Designing a Minibinder for a Marinitoga Cupin Domain-Containing Protein

A binder for this site must cover exposed hydrocarbon while accommodating the charged and polar groups around it. The target, the (S)-ureidoglycine aminohydrolase cupin domain-containing protein from Marinitoga, presents a largely helical surface where aromatic and aliphatic side chains lie among acids and amides. Burying the former is generally favorable, whereas burying the latter without a partner carries a cost.

Target sequence: MEDIIKAVDEFFERHPESDFETLELFLYDNFDKKDVEQYLQLLGETILSAESKFKDPMNALLDNEPEVKVIENPSDVLLKKLDVKNWPIWEKEVSTFDWYYEDTEVCYILDGEVIVHTKNYNYKIKKGNLVKFKKGLSCKWEILKPIKKHYNFGITI

The starting design is a 64-residue minibinder with three helices: MTIEEFREEMLELVKYLTEKEGEQAAKPIAKAIINRNPKASEEQKEALKEMFEEVFEEYKRLQQ

Predicted starting complex, target first:
Amino acid sequence: MEDIIKAVDEFFERHPESDFETLELFLYDNFDKKDVEQYLQLLGETILSAESKFKDPMNALLDNEPEVKVIENPSDVLLKKLDVKNWPIWEKEVSTFDWYYEDTEVCYILDGEVIVHTKNYNYKIKKGNLVKFKKGLSCKWEILKPIKKHYNFGITI
Amino acid sequence: MTIEEFREEMLELVKYLTEKEGEQAAKPIAKAIINRNPKASEEQKEALKEMFEEVFEEYKRLQQ
């Protein structure tokens, strides 16, 4: 057991980006099957215990994301990674209307200007902005200049 | 929960994993836990893993 623990530490020191499947193959190639099985069981128990303790804080952080996130000048690398140019387009003339986000929406503003009124803050959004609206947001759109935007659902930035 | 409060929770994770499995194994274990979270998007998983690396380096400095 102590030899396996040392070997695992050395394995990840040499291969910091390796995964557990690769580790398992290495261990079975270099150690007795019963010793490997015992180690992997203890490792699994540690992972499950750690996951149980960390899950709620992680989910609480994810739930506290802002209602509206504005990236004023998104990089070309980010826009390409998200494949924004292939997202559908939505357009709307000067108008004011209420909106409720049943799913998280990410938008890239091609033209226009809007104030999005929320309970806690009013967001001024304009051409060139990449914007995320969180699922569950109730707001009012006050379009000041006709909007043209790419949009997508179920993703985040 | 604030970002700073969460970073403290992540430091406790680093301590726990390091004590249980060693310093080198703590990283892939934490990354696996983050990757298994069904609530997080891929972008959120990468941000959490980047934060983990920062906290892990901070932990190592405190041990010196």
């Amino acid at each position: 057991m102590e030899d396996i623990i040392k070997a695992v530490d050395e394995f990840f020191e040499r291969h910091p980006e390796s995964d557990f499947e690769t580790l398992e193959l290495f261990l079975y190639d270099n150690f007795d099957k019963k010793d490997v099985e015992q180690y992997l069981q203890l490792l699994g128990e540690t992972i499950l215990s750690a996951e149980s303790k960390f899950k709620d804080p992680m989910n609480a952080l994810l739930d506290n994301e802002p209602e509206v996130k504005v990236i004023e000048n998104p990089s070309d690398v980010l826009l390409k990674k998200l494949d924004v140019k292939n997202w559908p387009i939505w357009e709307k003339e000067v108008s004011t209307f209420d909106w409720y986000y049943e799913d998280t929406e990410v938008c890239y503003i091609l033209d226009g200007e809007v104030i999005v009124h929320t309970k806690n803050y009013n967001y001024k959004i304009k051409k060139g902005n990449l914007v995320k609206f969180k699922k569950g947001l109730s707001c009012k759109w006050e379009i000041l200049k006709p909007i043209k935007k790419h949009y997508n659902f179920g993703i985040t930035i | 929960m604030t970002i700073e409060e969460f970073r403290e929770e992540m430091l406790e994770l680093v301590k726990y994993l390091t004590e249980k499995e060693g310093e080198q194994a703590a990283k892939p274990i934490a990354k696996a836990i983050i990757n298994r979270n069904p609530k997080a998007s891929e972008e959120q998983k990468e941000a959490l893993k980047e934060m983990f690396e920062e906290v892990f380096e901070e932990y190592k400095r405190l041990q010196q």

All structures here are models, and every effect on binding is a prediction drawn from them rather than a measurement. Each design is made from the incumbent, the best design so far, and ranked against it. Edits always refer to binder residues.

1. The first edit is R36K, in helix 2, where arginine forms a salt bridge with target E51. The design ranks about level, and the starting design remains the incumbent. Lysine keeps the charge but hardly reaches E51, while small contacts appear elsewhere, with target S49 and L62. Either the bridge contributes little or these gains offset its loss.

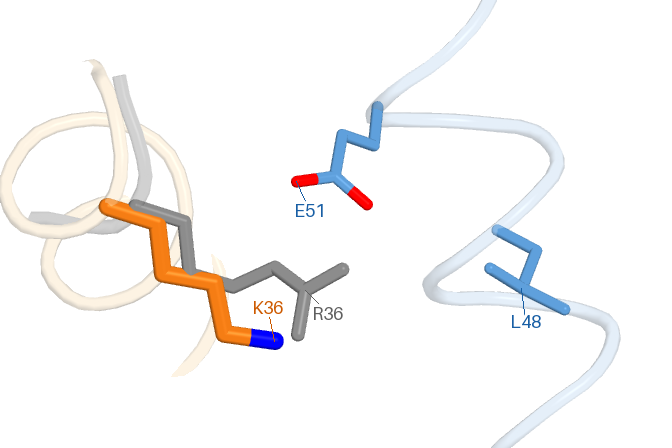
R36K beside target L48 and E51, with the old side chain gray, the new one orange and the target's residues blue. Dashes in these pictures mark polar contacts in a single prediction; the text follows the consensus of the predictions, so the two can differ.

2. N37D changes a loop asparagine that rests against target M58 and hydrogen-bonds to target N59. This design ranks lower. Aspartate still meets M58, but the hydrogen bond is gone. It has nearly the shape of asparagine, so the likely cost is exchanging an amide, which can donate a hydrogen bond, for a charged group that cannot.

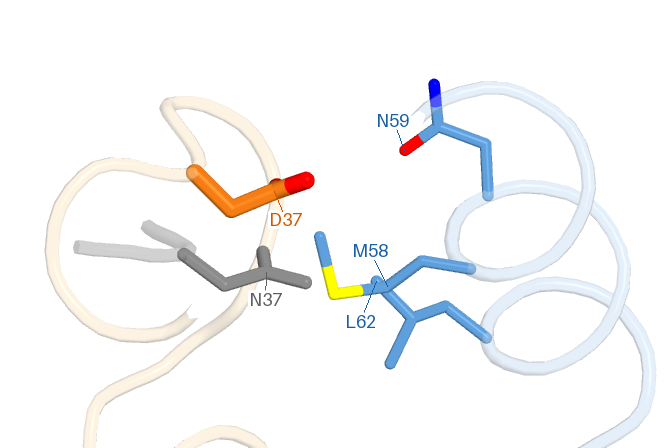
N37D with target M58, N59 and L62.

3. Y16F, A32L and I33V are made together. In helix 1, Y16 hydrogen-bonds to target S49 and touches A50; in helix 2, A32 grazes target F20, and I33 lies against target A50 and E51. The combination ranks higher and becomes the incumbent. F16 gives up the hydrogen bond but lies along target S49, A50 and K53, L32 reaches target F20 and I47, and V33 retains E51. Better burial of nonpolar surface is a plausible reason, though no single edit can be credited.

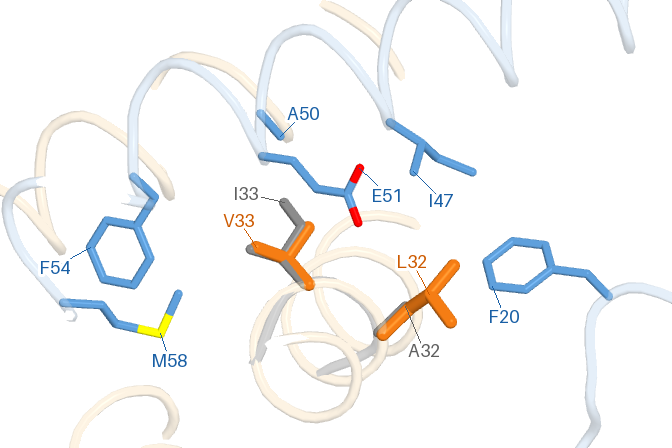
I33V and A32L among target F20, I47, A50, E51 and F54.

4. M1I, F6A and M10I alter the N-terminal region. M1 touches target P57 and makes a backbone hydrogen bond to N64, F6 nestles among target F54, P57, M58 and L61, and M10 meets target F54. The result ranks lower. I1 keeps the backbone bond and touches target A60, but A6 retains only L61 and I10 has no steady partner. Uncovering the hydrophobic patch around target F54 probably outweighs new contacts elsewhere, including a salt bridge from binder K31 to target E17.

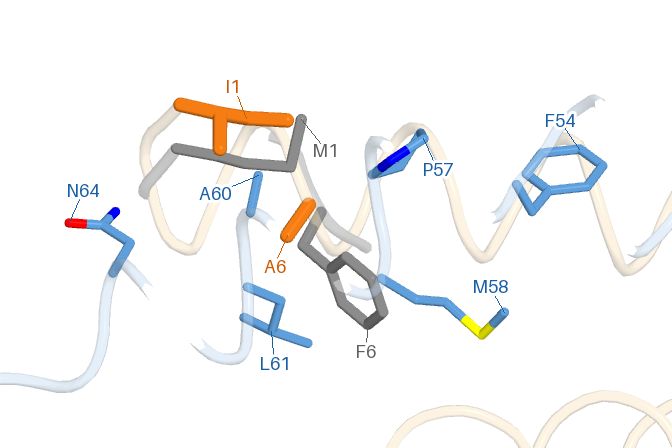
M1I and F6A with target F54, P57, M58, A60, L61 and N64.

5. The next design combines I3W, G22Y and V33Y. I3 in helix 1 only brushes target L61, the loop residue G22 brushes target D9, and V33 contacts target E51. It ranks far lower, and the model cannot place the binder reliably. There are thus no new contacts to interpret, although large rings replacing smaller residues could crowd the interface or disturb the fold.

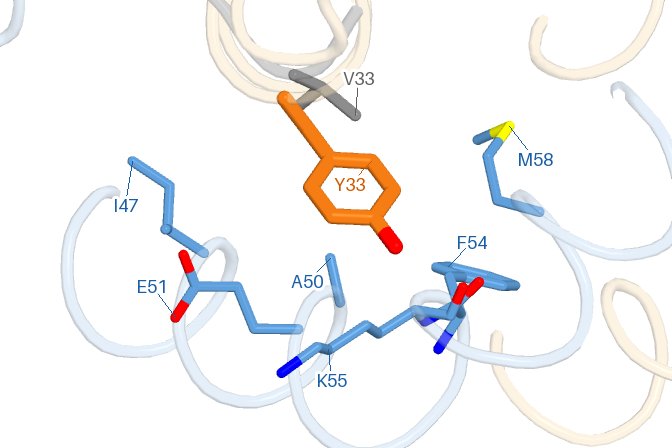
V33Y amid target I47, A50, E51, F54 and M58.

6. Q24L replaces a glutamine near the start of helix 2 that touches target D9, F12 and E13 and bonds to D9 through its backbone. The incumbent holds, as this design ranks lower. Leucine stays against D9 and E13 but loses F12 and the hydrogen bond. A side-chain edit leaves the backbone atoms intact, so the lost bond suggests a local shift, perhaps because hydrocarbon is poorly suited to lying between acids.

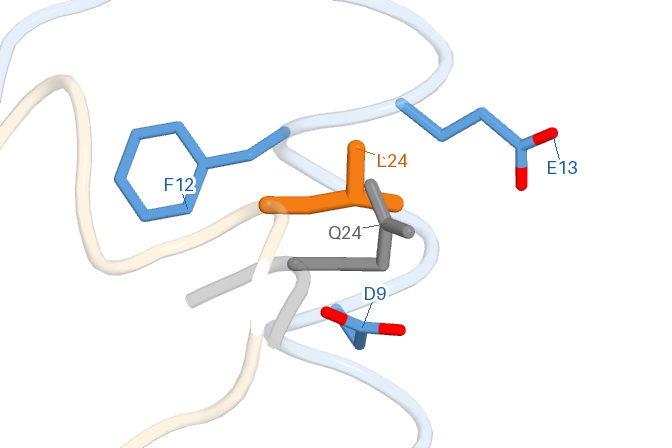
Q24L with target D9, F12 and E13.

7. K39R lies in the loop before helix 3, where lysine touches target N59 and L62 and pairs with target D63. The ranking is essentially unchanged, and the edit is not kept. Arginine preserves the salt bridge and the N59 contact but leaves L62, while binder Q44 gains a hydrogen bond to target E65. Either basic side chain appears adequate here.

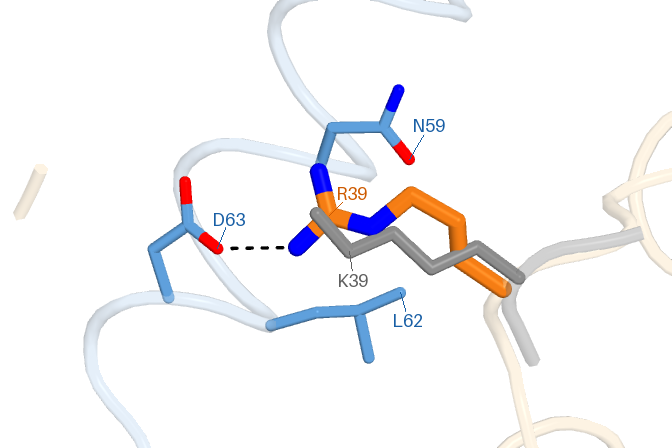
K39R with target N59, L62 and D63.

8. L17Y, V33Q and R36F come as a set. L17 in helix 1 lightly touches target T46 and A50, while V33 lies against target E51 and R36 forms a salt bridge with it. This design ranks far lower and has no dependable bound arrangement. Added bulk, a polar group at position 33 and the loss of a charge partner for E51 are all possible causes, but they cannot be separated.

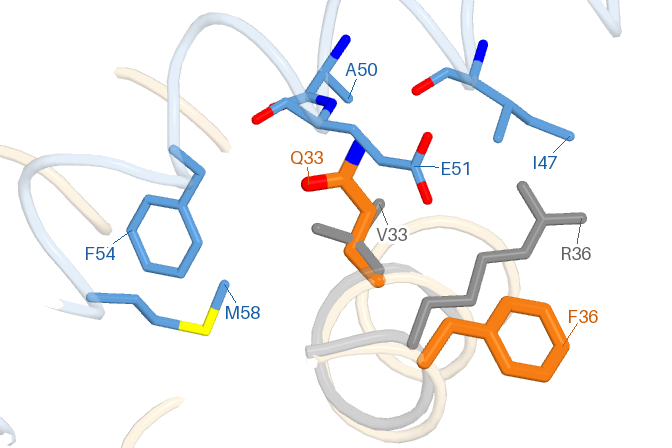
V33Q and R36F, overlaid on the incumbent's pose, with target I47, A50, E51 and F54.

9. F6Y adds a hydroxyl to the ring that sits among target F54, P57, M58 and L61. With it, F16Y and V33I restore the starting residues where F16 meets target S49, A50 and K53 and V33 meets target E51. Together they rank lower. Y6 keeps the same neighbors, Y16 regains its bond to S49 but loses K53, and I33 adds A50. The contacts do not settle the cause, though a hydroxyl in the nonpolar surroundings of position 6 may be costly.

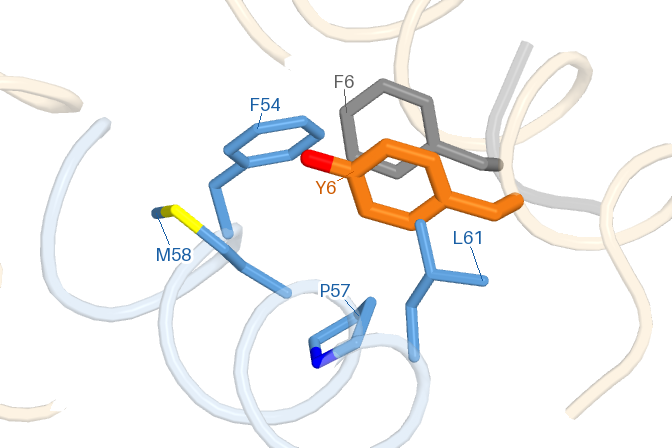
F6Y among target F54, P57, M58 and L61.

10. M1I is now made alone, replacing the methionine that touches target P57 and bonds through its backbone to target N64. The design ranks higher and takes over as the incumbent. Isoleucine keeps both interactions and adds target A60 and L61, so its compact, branched side chain seems to cover this hydrophobic patch more fully. The decline in design 4 therefore probably came from the accompanying edits.

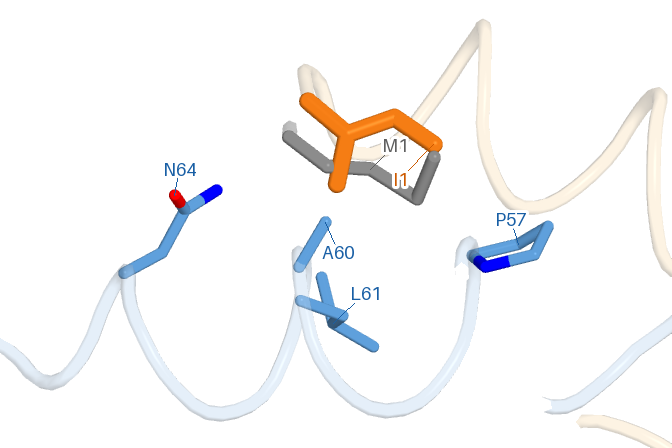
M1I with target P57, A60, L61 and N64.

11. E43A shortens a helix 3 glutamate that has only a glancing contact with target T156. The design ranks neither higher nor lower, and the incumbent stays. Alanine lies against target G154 and I155, near the end of the chain, but this peripheral contact apparently adds little.

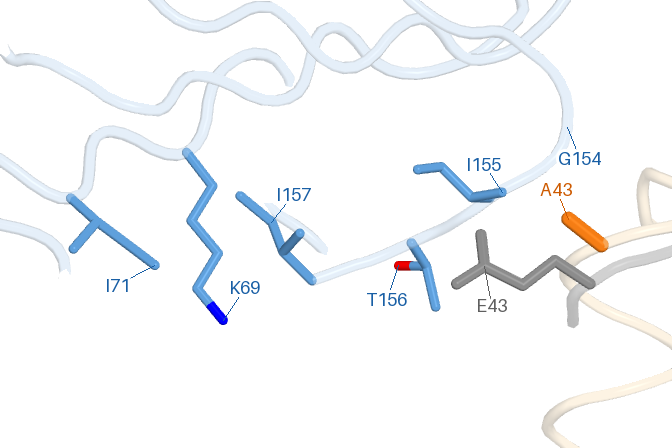
E43A near target G154, I155 and T156.

12. E9A, Q24I and K39I each make a polar side chain nonpolar. Binder E9 in helix 1 touches target P57, Q24 meets target D9, F12 and E13, and binder K39 touches target N59 and L62. The set ranks lower. A9 keeps P57, I24 keeps its neighbors, and I39 retains only L62. However, the backbone hydrogen bonds from binder positions 23, 24 and 25 to target D9 all disappear. This resembles design 6 and may explain the decline, although the other edits could contribute.

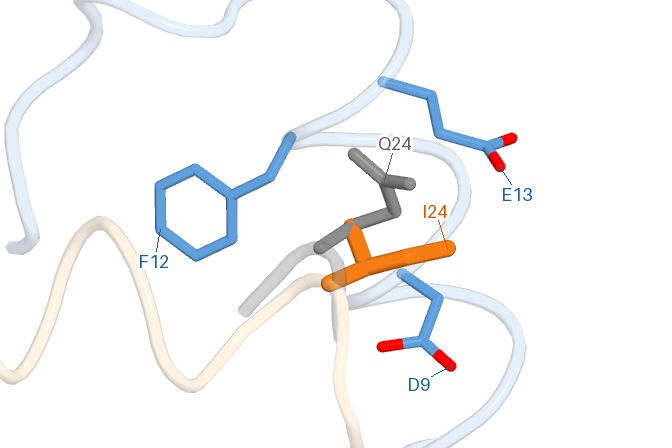
Q24I with target D9, F12 and E13.

13. I1M is combined with A25V and P28Q in helix 2. I1 covers target P57, A60 and L61; A25 touches target F12 and bonds through its backbone to target D9; P28 rests on target F12 and F20. The design ranks about the same, and none of its edits is retained. M1 loses A60 and L61, and V25 trades its former contacts for target F20. Q28 keeps both rings and adds a hydrogen bond to the backbone of target P16. Since isoleucine outranks methionine in design 10, gains and losses may be cancelling.

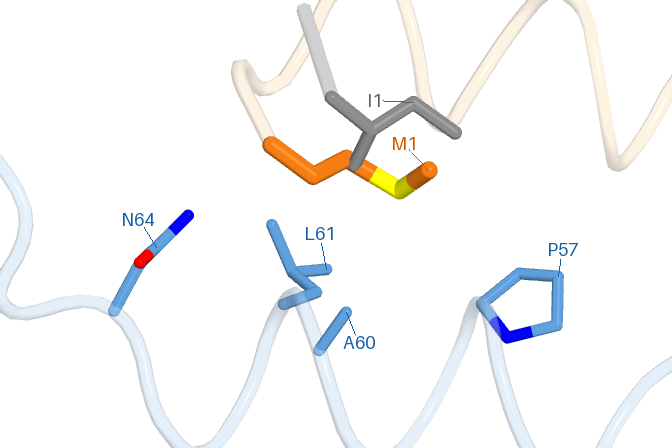
I1M with target P57, A60, L61 and N64.

14. E21Y sits in the loop between helices 1 and 2, where glutamate hydrogen-bonds to target Y39 and touches both Y39 and L43. This edit ranks lower. Tyrosine keeps those neighbors and hydrogen-bonds to target T46 instead, which looks reasonable locally. Along helix 1, however, binder L13 loses target A50, and F16 loses target S49 and A50. The ring may be levering the helix away from the surface.

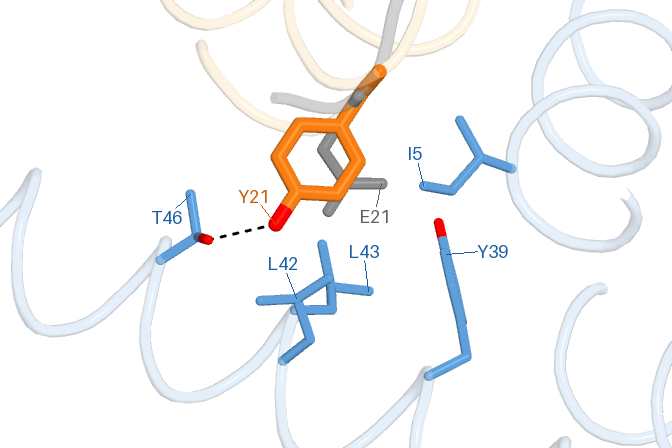
E21Y with target Y39, L42, L43 and T46.

15. M10V, E21W and Q44M span the binder. M10 touches target F54, E21 engages target Y39 and L43, and Q44 in helix 3 touches target L62. The design ranks far lower. V10 and M44 keep their partners, and W21 spreads across target I5, Y39, L42, L43 and T46, hydrogen-bonding to T46. Yet binder F16 loses target S49, A50 and K53. Displacement of helix 1 is again a likely cause, though tryptophan is not tested alone.

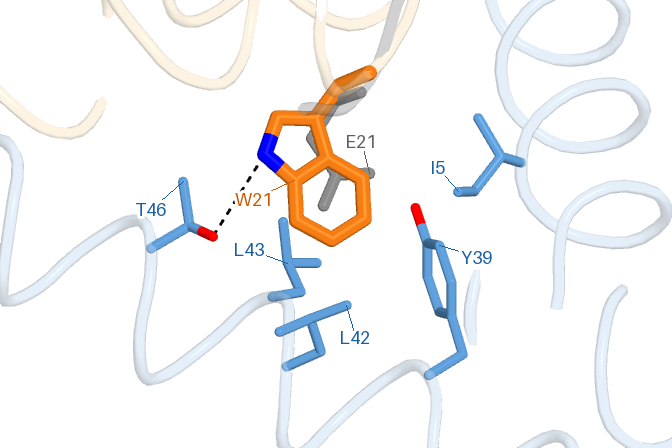
E21W with target I5, Y39, L42, L43 and T46.

16. Q24L returns, this time with isoleucine at position 1. The glutamine still touches target D9, F12 and E13, with its backbone bonded to D9. Once more the design ranks lower. Leucine loses F12 and that bond, and binder E23 and A25 also lose their backbone bonds to D9. Glutamine appears to help hold the start of helix 2 where its backbone can meet the acid.

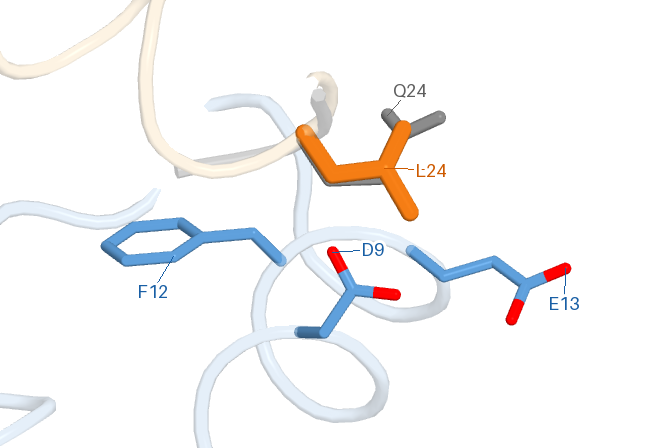
Q24L beside target D9, F12 and E13.

17. P28Q is made on its own, replacing the helix 2 proline that rests on target F12 and F20. It ranks higher, giving a new incumbent. Glutamine maintains both aromatic contacts and hydrogen-bonds to the backbone of target P16, while binder I29 gains contact with target I47. The likely advantage is a side chain whose methylenes cover the rings while its amide reaches a polar partner. Removing proline may also ease the helix.

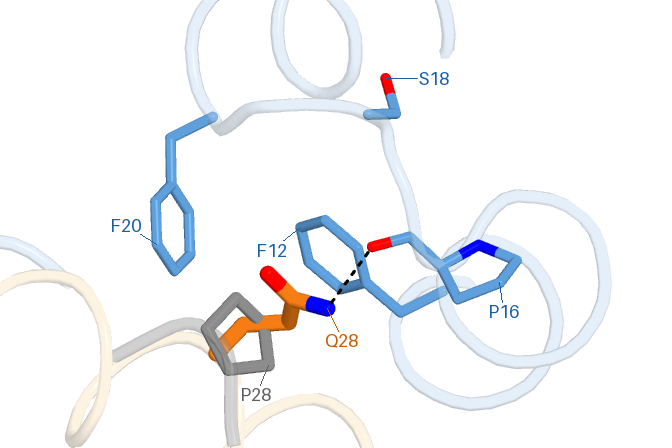
P28Q with target F12, P16, S18 and F20.

18. E23Q, Q24M and V33P all fall in helix 2. E23 and Q24 make backbone hydrogen bonds to target D9, Q24 also touches target F12 and E13, and V33 now meets target A50, E51 and F54. The design ranks far lower, with no trustworthy model of the complex. Proline lacks a backbone NH and may disrupt the middle of the helix, but the edits near D9 could also be responsible.

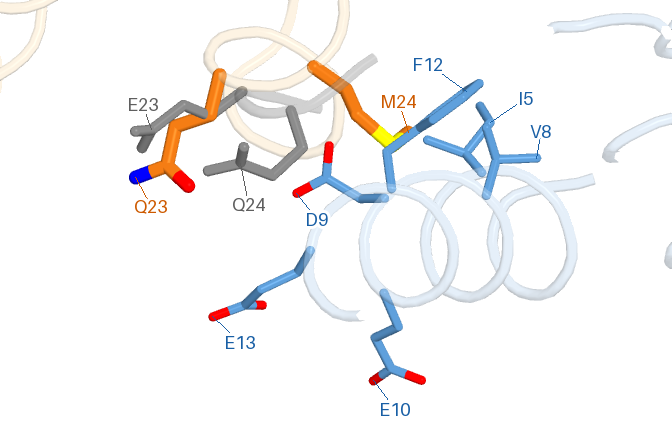
Q24M and E23Q, overlaid on the incumbent's pose, with target D9, F12 and E13.

19. F6L, K20Q and E21F are made together. F6 sits among target F54, P57, M58 and L61, binder K20 in helix 1 touches target T46, and E21 hydrogen-bonds to target Y39. This combination ranks far lower. L6 loses M58, and Q20 only skims target I5 and L42. F21 contacts target Y39, L42, L43 and T46, but binder F16 again leaves target S49, A50 and K53. The pattern fits a ring at position 21 displacing helix 1, possibly compounded by the other edits.

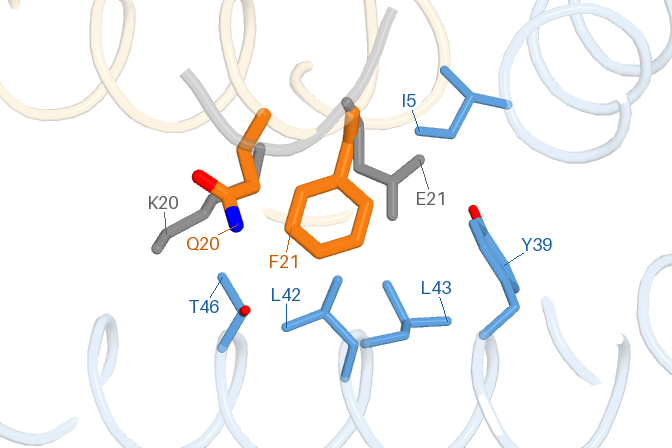
E21F and K20Q with target I5, Y39, L42, L43 and T46.

Design 17 is the best overall. It carries M1I, Y16F, P28Q, A32L and I33V, ranks far higher than the starting design, and has a confidently predicted interface.

Final sequence: ITIEEFREEMLELVKFLTEKEGEQAAKQIAKLVINRNPKASEEQKEALKEMFEEVFEEYKRLQQ

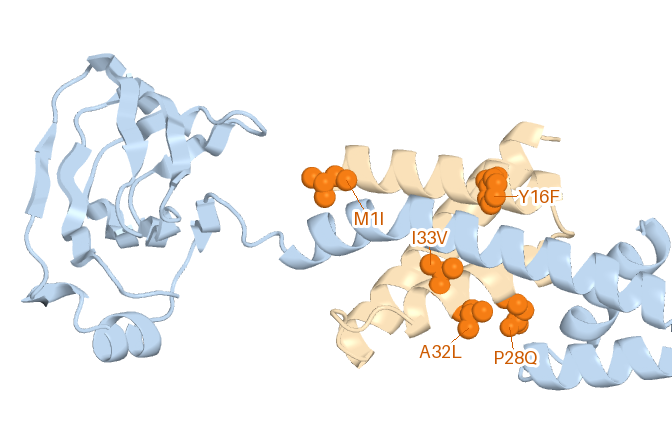
The final complex, with the target pale blue, the binder pale orange and the side chains that differ from the start as orange spheres.

The predictions favor close nonpolar coverage of the target's helices. Binder I1, F6, M10 and L13 cover the stretch formed by target A50, F54, P57, M58, A60 and L61. Isoleucine is preferred to methionine at position 1, and every design that replaces F6 ranks lower, though always with other edits present. Binder F16, L32 and V33, favored as a group, extend the coverage toward target K53, F20 and I47.

Around this surface, the predictions favor amides at particular positions. Binder Q24 appears to support the backbone bonds to target D9, Q28 covers target F12 and F20 while bonding to the P16 backbone, and N37 bonds to target N59. Lysine and arginine rank alike at binder positions 36 and 39, near target E51 and D63, and position 43 accepts glutamate or alanine.

The changes to avoid are an aliphatic side chain at binder position 24, an acid at 37, and an aromatic ring in place of E21, where local gains repeatedly come with lost contacts along helix 1. Tyrosine, glutamine and proline at position 33 are also suspect, although each appears only in combination. On this target, a new contact is most likely to improve predicted binding when the rest of the interface stays seated.